Client: The target is a DUF6017 domain-containing protein from Eubacteriales.

Target sequence: MDRIELTDAYREIIKENIEYDCMVSRYGKERLDETMELMLEVVLSKRPYIRIAGDDFPREVVKGRFLKINSGHLEYVFDCIDKNTTKVGNIKAYLMAALYNAPATMDSYYRAEVNHDLYGC

Starting binder sequence: NEEEEEEVIEEISELLSALLSSMGVSEKRAKLIKKAIIFLFKEYKESKDGKSSIEELISEVYNVLSSVSGNEEDAKKIKQFLMKLLEILANN

Folding the sequences together gives this model.
Amino acid sequence: MDRIELTDAYREIIKENIEYDCMVSRYGKERLDETMELMLEVVLSKRPYIRIAGDDFPREVVKGRFLKINSGHLEYVFDCIDKNTTKVGNIKAYLMAALYNAPATMDSYYRAEVNHDLYGC
Amino acid sequence: NEEEEEEVIEEISELLSALLSSMGVSEKRAKLIKKAIIFLFKEYKESKDGKSSIEELISEVYNVLSSVSGNEEDAKKIKQFLMKLLEILANN
Repeated sequence: MDRIELTDAYREIIKENIEYDCMVSRYGKERLDETMELMLEVVLSKRPYIRIAGDDFPREVVKGRFLKINSGHLEYVFDCIDKNTTKVGNIKAYLMAALYNAPATMDSYYRAEVNHDLYGC
Repeated sequence: NEEEEEEVIEEISELLSALLSSMGVSEKRAKLIKKAIIFLFKEYKESKDGKSSIEELISEVYNVLSSVSGNEEDAKKIKQFLMKLLEILANN
């Protein structure tokens, strides 16, 4: 019973972290809700390990990474997905891997762009 | 008993409010974080699990608090809170 209340609390935390109200107007309710529910599934998982891109990671590591996902991370992930023209056989697994890696990938990408002088977009 | 549990919950809530305020967390976000952590604590108290349940609670509380941490000073404050939480759990 308390798991339903905990689920609602985590859902609201994720909504605040990703700036749901702003993001829903940009990407649509269906797409954003689907992504958020996947994130929620990860955060609430009771499995000791969670599979990401074919490798198993301790639940708490994955959970901590997913709780740090913000609107910028989502924008990056959606952009990557939209530019990918290859059919993905398991879109859920692809999305999980992209979300898991977004903070590290964006940090490296951002540093490269700062070094290159990005005032043009 | 229920009266002791409610007193512990109130103490945790007060400590959380002070922590989150010191970290500059908005009132809206602070309410959500406190709600989640209080539910995690209640879930722990209702569990029949042993020491591993305590370690799991601390990890989950850390993950929630670290999600709003932006610097090393916030991280030190979170660590201090977790140590205090462990003291409260040991006495109850």

Consultant: Every structure and binding effect here comes from computation, not measurement.

Client: The first variant is E46M, E60L and N63Q. Binder E46 sits near the like-charged target D2. Binder E60 forms salt bridges with target R59 and K63, though target E60 is close. Binder N63 hydrogen-bonds to the backbone of target E60 and touches G64. Is the predicted effect on affinity enhancing, neutral or detrimental?

Consultant: Strongly detrimental. The binder no longer settles reliably on the target, so there are no new contacts to read. Leucine cannot keep those salt bridges, a plausible cause, but any of the mutations could contribute.

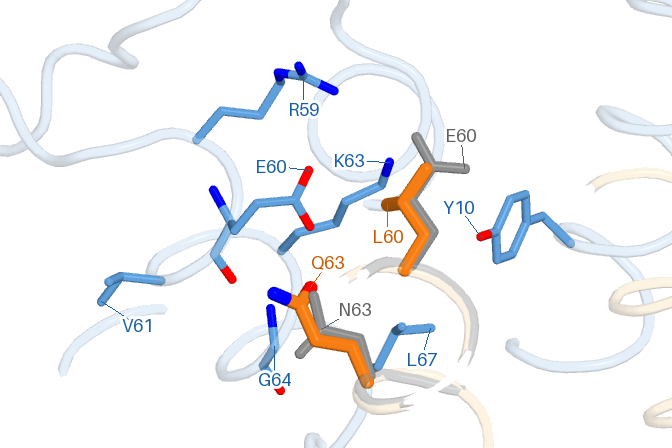
N63Q and E60L laid onto the earlier pose near target R59, E60, K63 and G64, with old side chains gray, new ones orange and target residues blue. In every panel, a dashed line is a polar contact in that particular model; a bond that most other predictions lack is treated as absent in the text.

Client: Back on the starting binder, take E3A, at a residue with no lasting target contact, and N63A, which removes that backbone hydrogen bond. Is this variant predicted to outperform the start?

Consultant: Yes, it outperforms and becomes the working design. Binder A63 rests against target K63. A small, helix-favoring residue may suit this close approach, although E3A could also help indirectly.

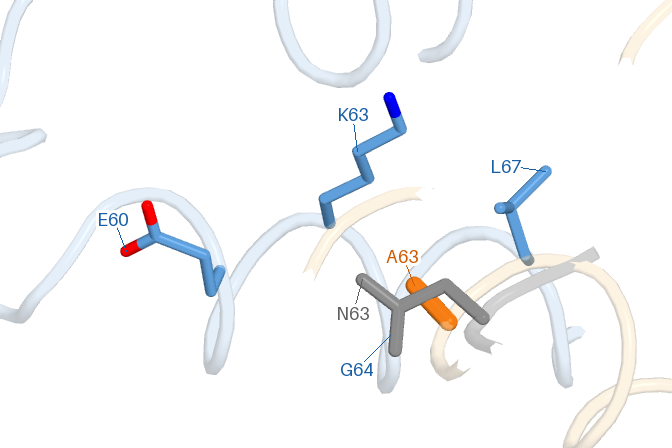
N63A beside target E60, K63, G64 and L67.

Client: I only have budget for variants that improve binding. Does A36V qualify? Binder A36, in helix 2, only grazes target L6, A9 and I13.

Consultant: It qualifies; predicted binding goes up, and we keep it. Valine nestles against target L6 and Y10, probably filling hydrophobic space that alanine leaves empty. Binder L32 also reaches target I13 and binder F39 trades target E5 for R3, while binder A63 slips off target K63.

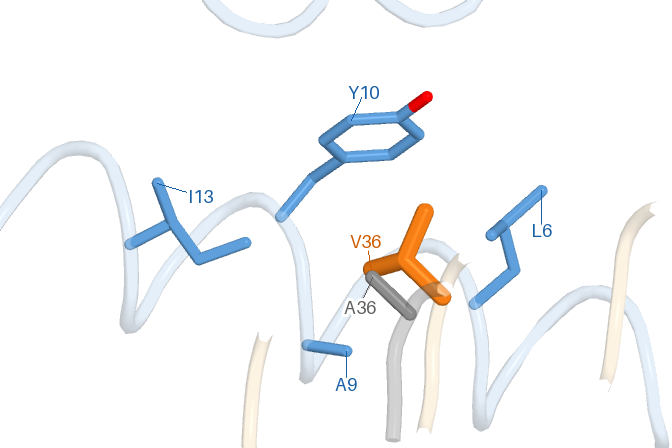
A36V among target L6, A9, Y10 and I13.

Client: Is V64S an upgrade? Binder V64, in helix 3, lies lightly against target Y10 and L67.

Consultant: No, a predicted downgrade. Serine brushes the same residues, and binder F39 loses target R3. Even a light contact may need to be nonpolar beside those side chains, or valine may support the binder's own core.

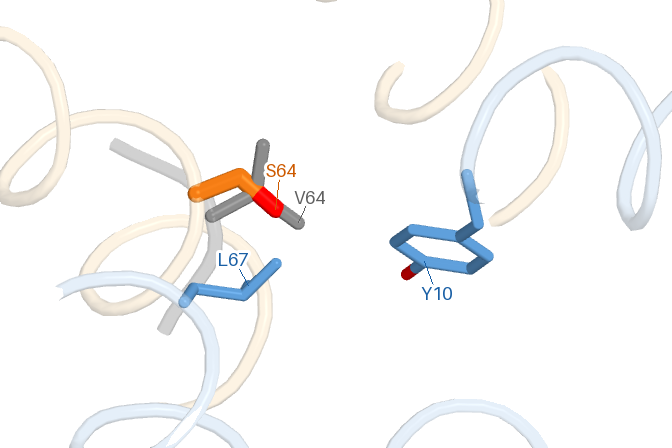
V64S near target Y10 and L67.

Client: How would you classify E60D, which shortens the binder acid paired with target R59 and K63?

Consultant: Neutral for predicted affinity, so E60 stays. Aspartate keeps the salt bridges, suggesting that either acid serves. The pose shifts, with binder V36 moving from target L6 to I13 and binder L40 taking up L6.

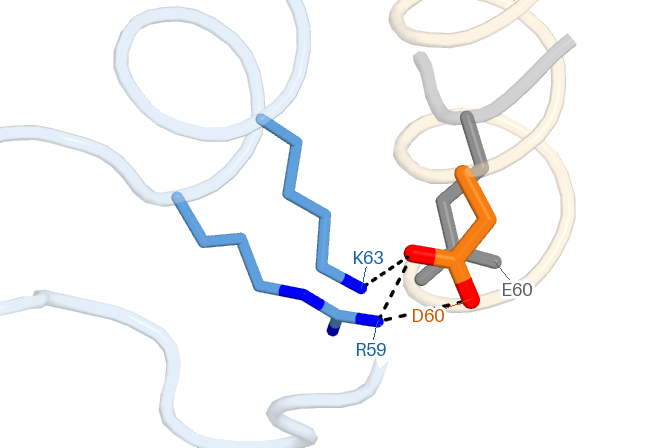
E60D with target R59 and K63.

Client: Binder V36 sits against target L6 and Y10. Does V36I outperform the working design?

Consultant: No, they are predicted to perform alike, and valine stays. Isoleucine holds those contacts and adds target A9. The site seems to accept an extra carbon without rewarding it.

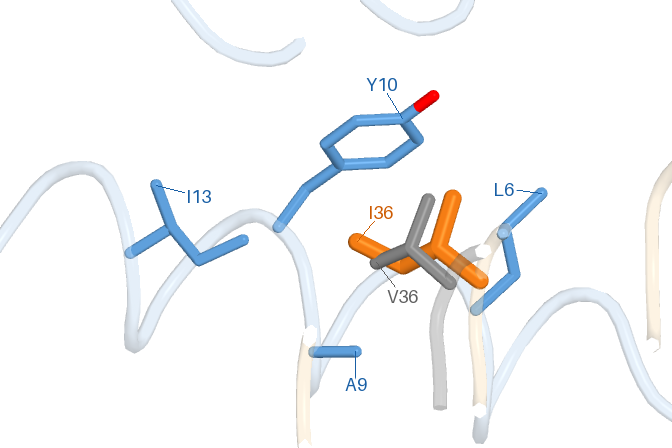
V36I among target L6, A9, Y10 and I13.

Client: Would V36L, at that same contact with target L6 and Y10, earn a place in my budget?

Consultant: It wouldn't; predicted binding falls sharply. Leucine keeps Y10 but loses L6. Binder L32 leaves target I13, and binder F39 and E43 both lose target R3. Leucine and isoleucine are the same size, so shape is the likely issue: branching farther from the backbone may push the helix out of place.

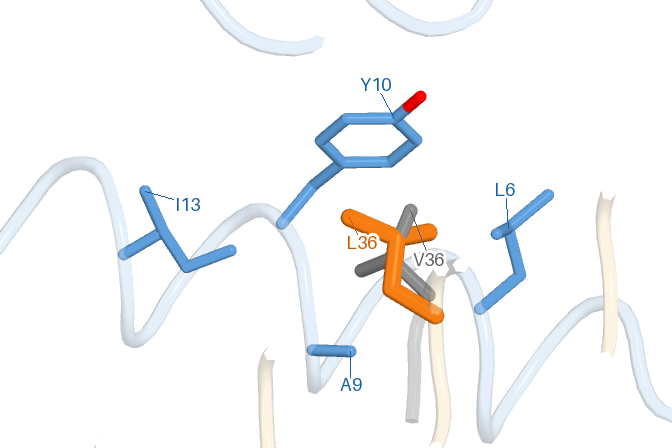
V36L among target L6, A9, Y10 and I13.

Client: Is L32R with S67G an upgrade? Binder L32 lies against target E12 and I13, and binder S67 against target L67.

Consultant: No, the prediction is a downgrade. Arginine keeps E12 and forms a salt bridge with target E16, but gives up I13. Glycine only skims target N17, L67 and K68. The new charge pair may not repay the lost packing, and glycine can also loosen a helix.

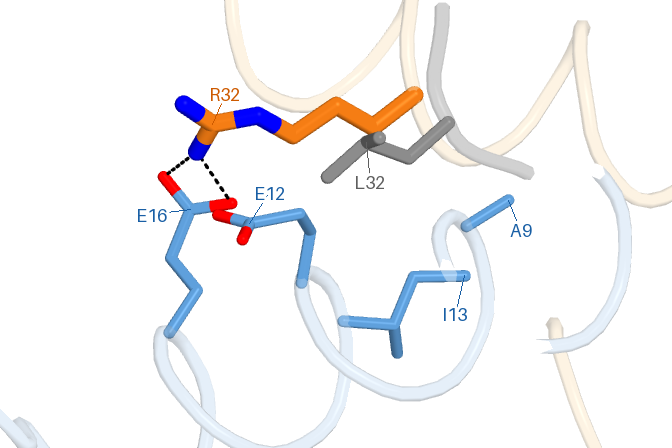
L32R beside target A9, E12, I13 and E16.

Client: Next are R29K, F39L and E56D. Binder R29 hydrogen-bonds to target N17, binder F39 touches target D2, R3 and L6, and binder E56 pairs with target R59. Enhancing, neutral or detrimental?

Consultant: Strongly enhancing in the prediction, making this the working design. K29 keeps the hydrogen bond, L39 settles against target E5 and L6, and D56 only brushes R59. Binder K28 and L32 now lean on target E16, and binder V36 exchanges target L6 for I13. A smaller residue at 39 may let helix 2 seat better, but the credit can't be divided.

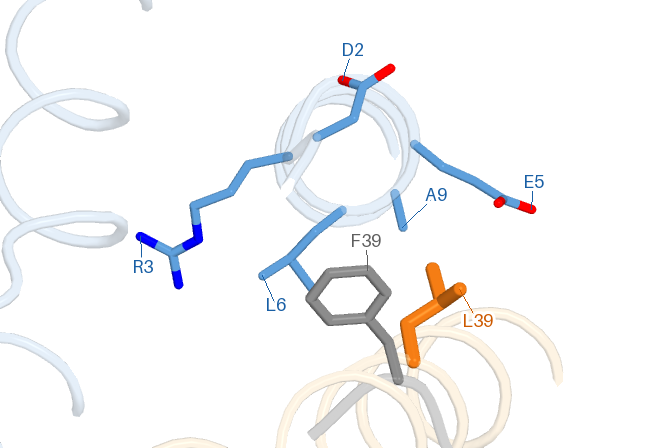
F39L beside target D2, R3, E5, L6 and A9.

Client: Binder S59 hydrogen-bonds to target E60, and binder S69, in a loop, grazes target K68. Does S59Y with S69E outperform the working design?

Consultant: No, predicted binding is similar, so neither is kept. Tyrosine rests against target E60 in place of the hydrogen bond, perhaps an even trade. E69 finds no stable partner, despite the nearby lysine.

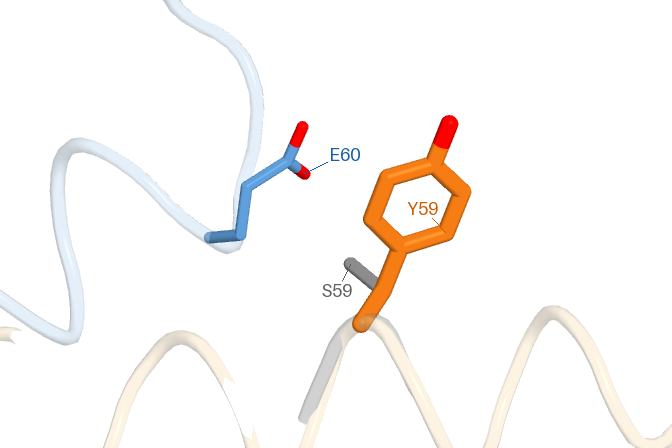
S59Y beside target E60.

Client: Does K79N qualify for the budget? Binder K79, in helix 4, has no persistent target contact.

Consultant: It doesn't; predicted binding is flat. Asparagine makes no lasting contact either, so the position probably matters little to the interface.

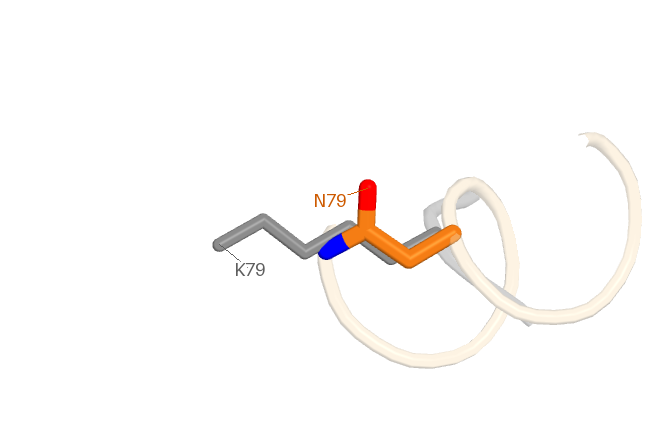
K79N, with no target residue close enough to be drawn.

Client: Are L39W, E60K and Y62H together an upgrade? Binder L39 touches target E5 and L6, binder E60 pairs with target R59 and K63, and binder Y62 skims target E60.

Consultant: No, a large predicted downgrade, with no dependable bound arrangement. Lysine would face positive charges, and tryptophan may crowd target L6. Neither is isolated, though both variants that remove the acid at binder position 60 fail to settle.

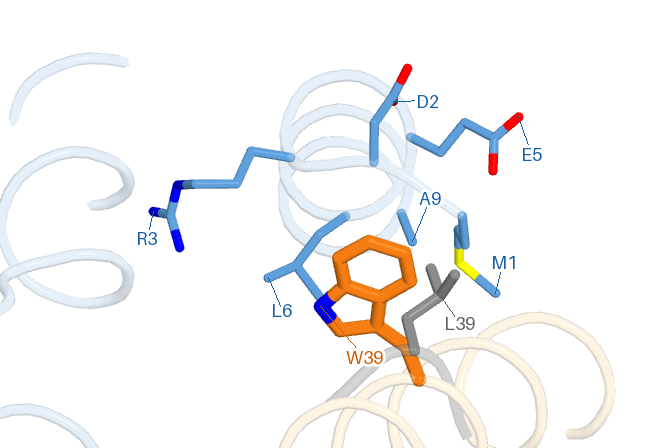
L39W near target M1, R3, E5 and L6.

Client: Classify K29R with K35A. Binder K29 hydrogen-bonds to target N17, and binder K35 lies against target A9.

Consultant: Neutral as modelled, so both lysines stay. Arginine keeps the N17 bond, A35 loses steady contact, and binder L39 picks up target M1. Unless the mutations offset each other, either basic residue works at 29 and the K35 contact is dispensable.

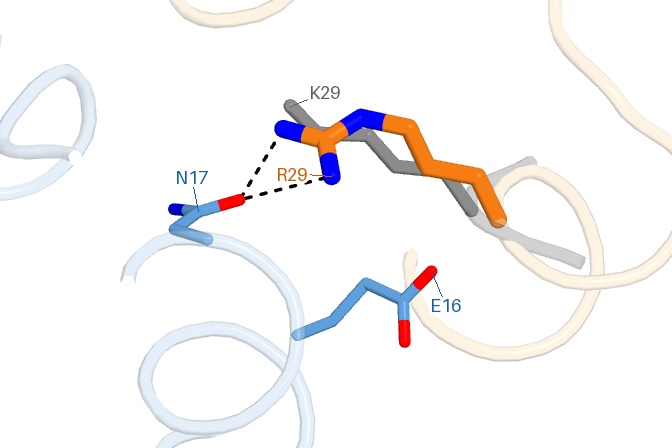
K29R near target E16 and N17.

Client: Does E60D with S66A outperform the working design? Binder E60 still pairs with target R59 and K63, while binder S66 grazes target G64 and K68.

Consultant: Yes, it is predicted to, and both carry forward. D60 keeps the salt bridges and A66 just brushes K68. Binder D56 now presses against target R59, and binder Y62 against target E60. Alanine may steady helix 3, since E60D alone is neutral on the earlier design, but the aspartate could behave differently here.

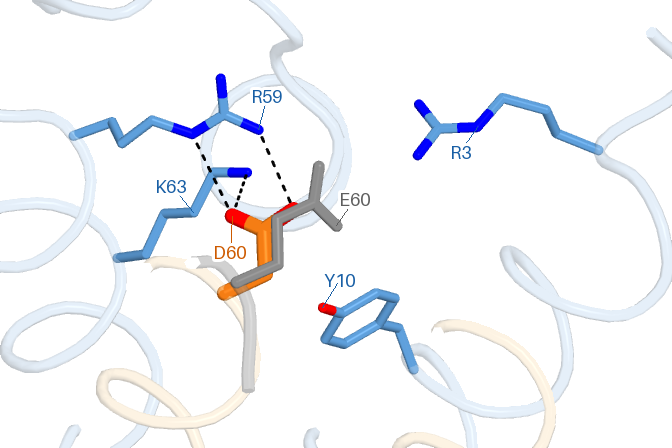
E60D with target R3, Y10, R59 and K63.

Client: Binder L40 rests on target L6. Is L40A worth my budget?

Consultant: It isn't; predicted binding goes down. Alanine hardly reaches L6, and binder D56, Y62 and A63 lose packing around target R59 and E60. A new salt bridge from binder E43 to target K46 doesn't compensate. Leucine's bulk probably both covers L6 and helps position helix 3.

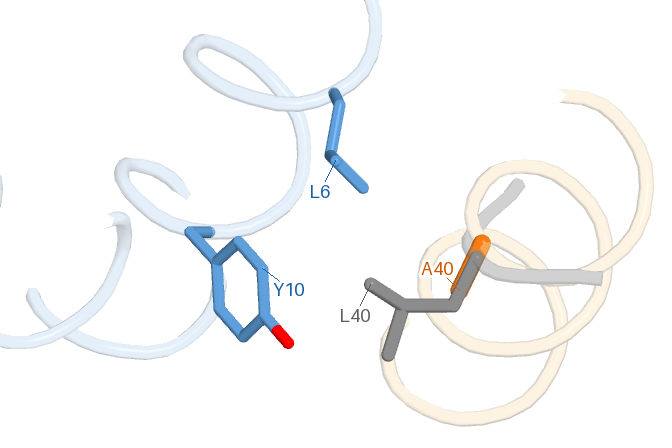
L40A near target L6 and Y10.

Client: Is K29A an upgrade? It removes the binder lysine that hydrogen-bonds to target N17.

Consultant: No, a computed downgrade. Alanine makes no steady contact and the other contacts hold, which suggests that a long hydrogen-bond donor is useful here in itself.

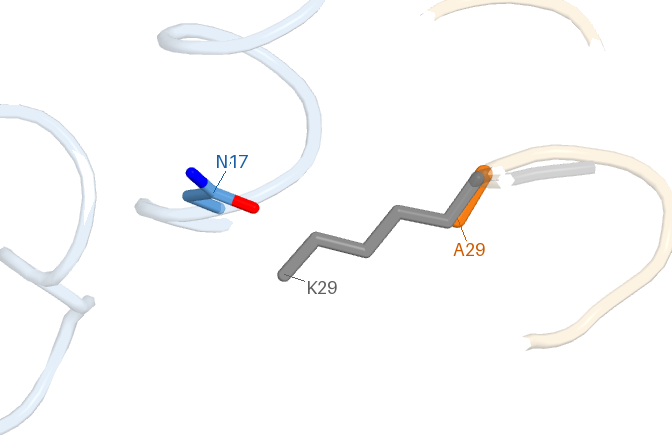
K29A near target N17.

Client: Binder V36 now lies against target A9, Y10 and I13. Which class does V36F fall into?

Consultant: Detrimental, with a large predicted loss. Phenylalanine touches all of those plus target L6, yet binder K35 leaves target A9, binder D56 loses packing with target R59, and binder S59 loses its hydrogen bond to target E60. The ring probably wedges the surfaces apart, so touching more residues need not mean fitting better.

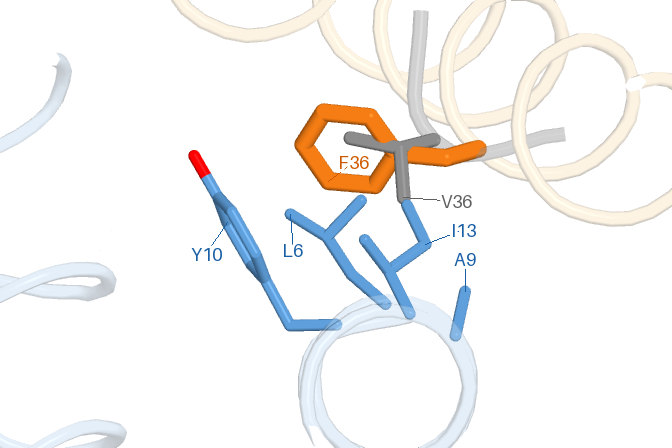
V36F among target L6, A9, Y10 and I13.

Client: Does E46K with S59N outperform the working design? Binder E46 touches target M1, while binder S59 touches target R59 and hydrogen-bonds to target E60.

Consultant: No, it underperforms in the prediction. Binder K46 gains a salt bridge with target D2, but N59 merely rests against target E60, and binder D56 and Y62 lose their packing. The disturbance along helix 3 may outweigh the new charge pair, though either mutation could be responsible.

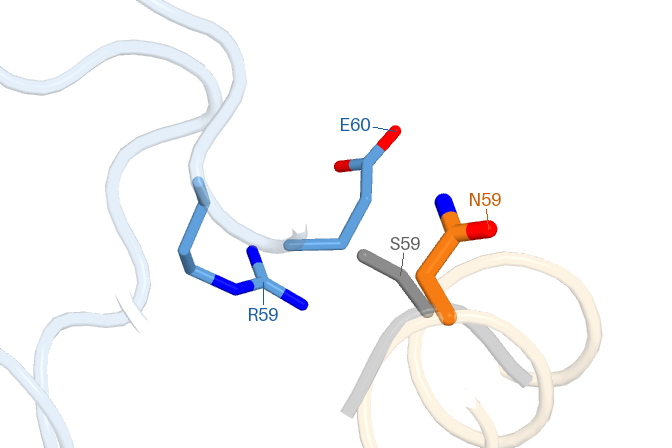
S59N beside target R59 and E60.

Client: Does D56R with A66L make the budget? Binder D56 lies against target R59 and forms a salt bridge with it, and binder A66 grazes target K68.

Consultant: It doesn't; computed binding is flat. Arginine lies along target K46 and R59, with a backbone hydrogen bond to R59, and binder S59 moves its hydrogen bond from target E60 to R59. These contacts may replace the lost salt bridge. L66 still only brushes K68.

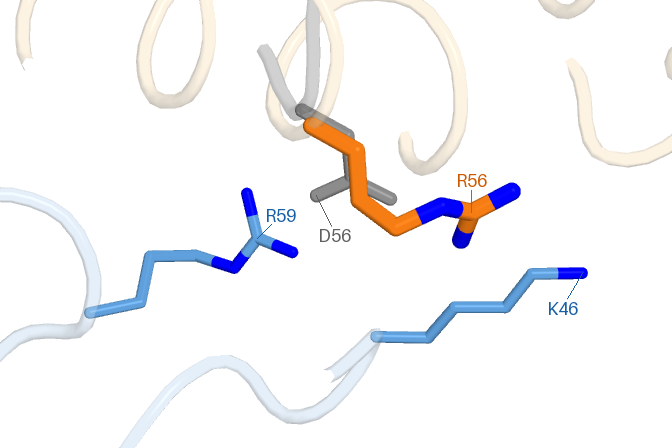
D56R beside target K46 and R59.

Client: Which design is best overall?

Consultant: The working design, carrying E3A, R29K, A36V, F39L, E56D, E60D, N63A and S66A. It is predicted to bind far better than the start, with a confidently modelled interface.

Final binder sequence: NEAEEEEVIEEISELLSALLSSMGVSEKKAKLIKKVIILLFKEYKESKDGKSSIEDLISDVYAVLASVSGNEEDAKKIKQFLMKLLEILANN

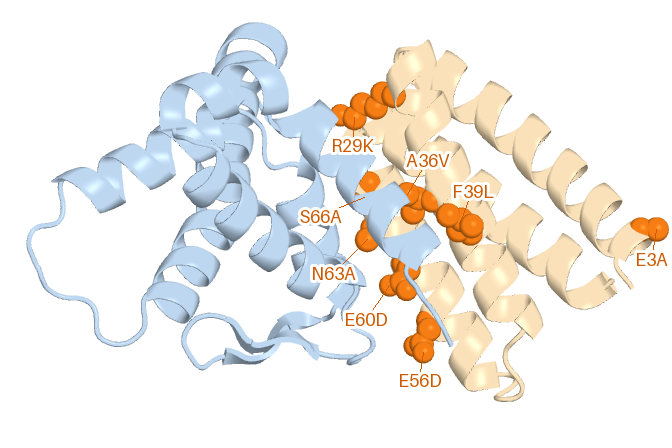
The whole final complex, with the target pale blue, the binder pale orange and side chains that differ from the start as orange spheres.

Client: What does this target want from a binder?

Consultant: The predictions favor well-fitted aliphatic side chains along binder helix 2, covering target L6, A9, Y10 and I13. The clearest preference is at binder position 36, for valine or isoleucine, both branched next to the backbone. Alanine seems too small, and leucine and phenylalanine fare much worse. Leucine is favored at 40, and the best design also has it at 32 and 39, though those positions only change alongside others.

Around that patch, the predictions favor lysine or arginine at binder position 29 for target N17, while binder K28 and E43 pair with target E16 and R3. On helix 3, they favor an acid at 60 facing target R59 and K63 and valine over serine at 64, with alanines at 63 and 66 each belonging to a favorable pair of mutations. Binder positions 35, 56 and 79 appear more tolerant.

Avoid crowding binder position 36, trimming 29 or 40 to alanine and, less certainly, removing the acid at 60. Don't count on an added salt bridge to improve predicted binding when packing is lost along with it.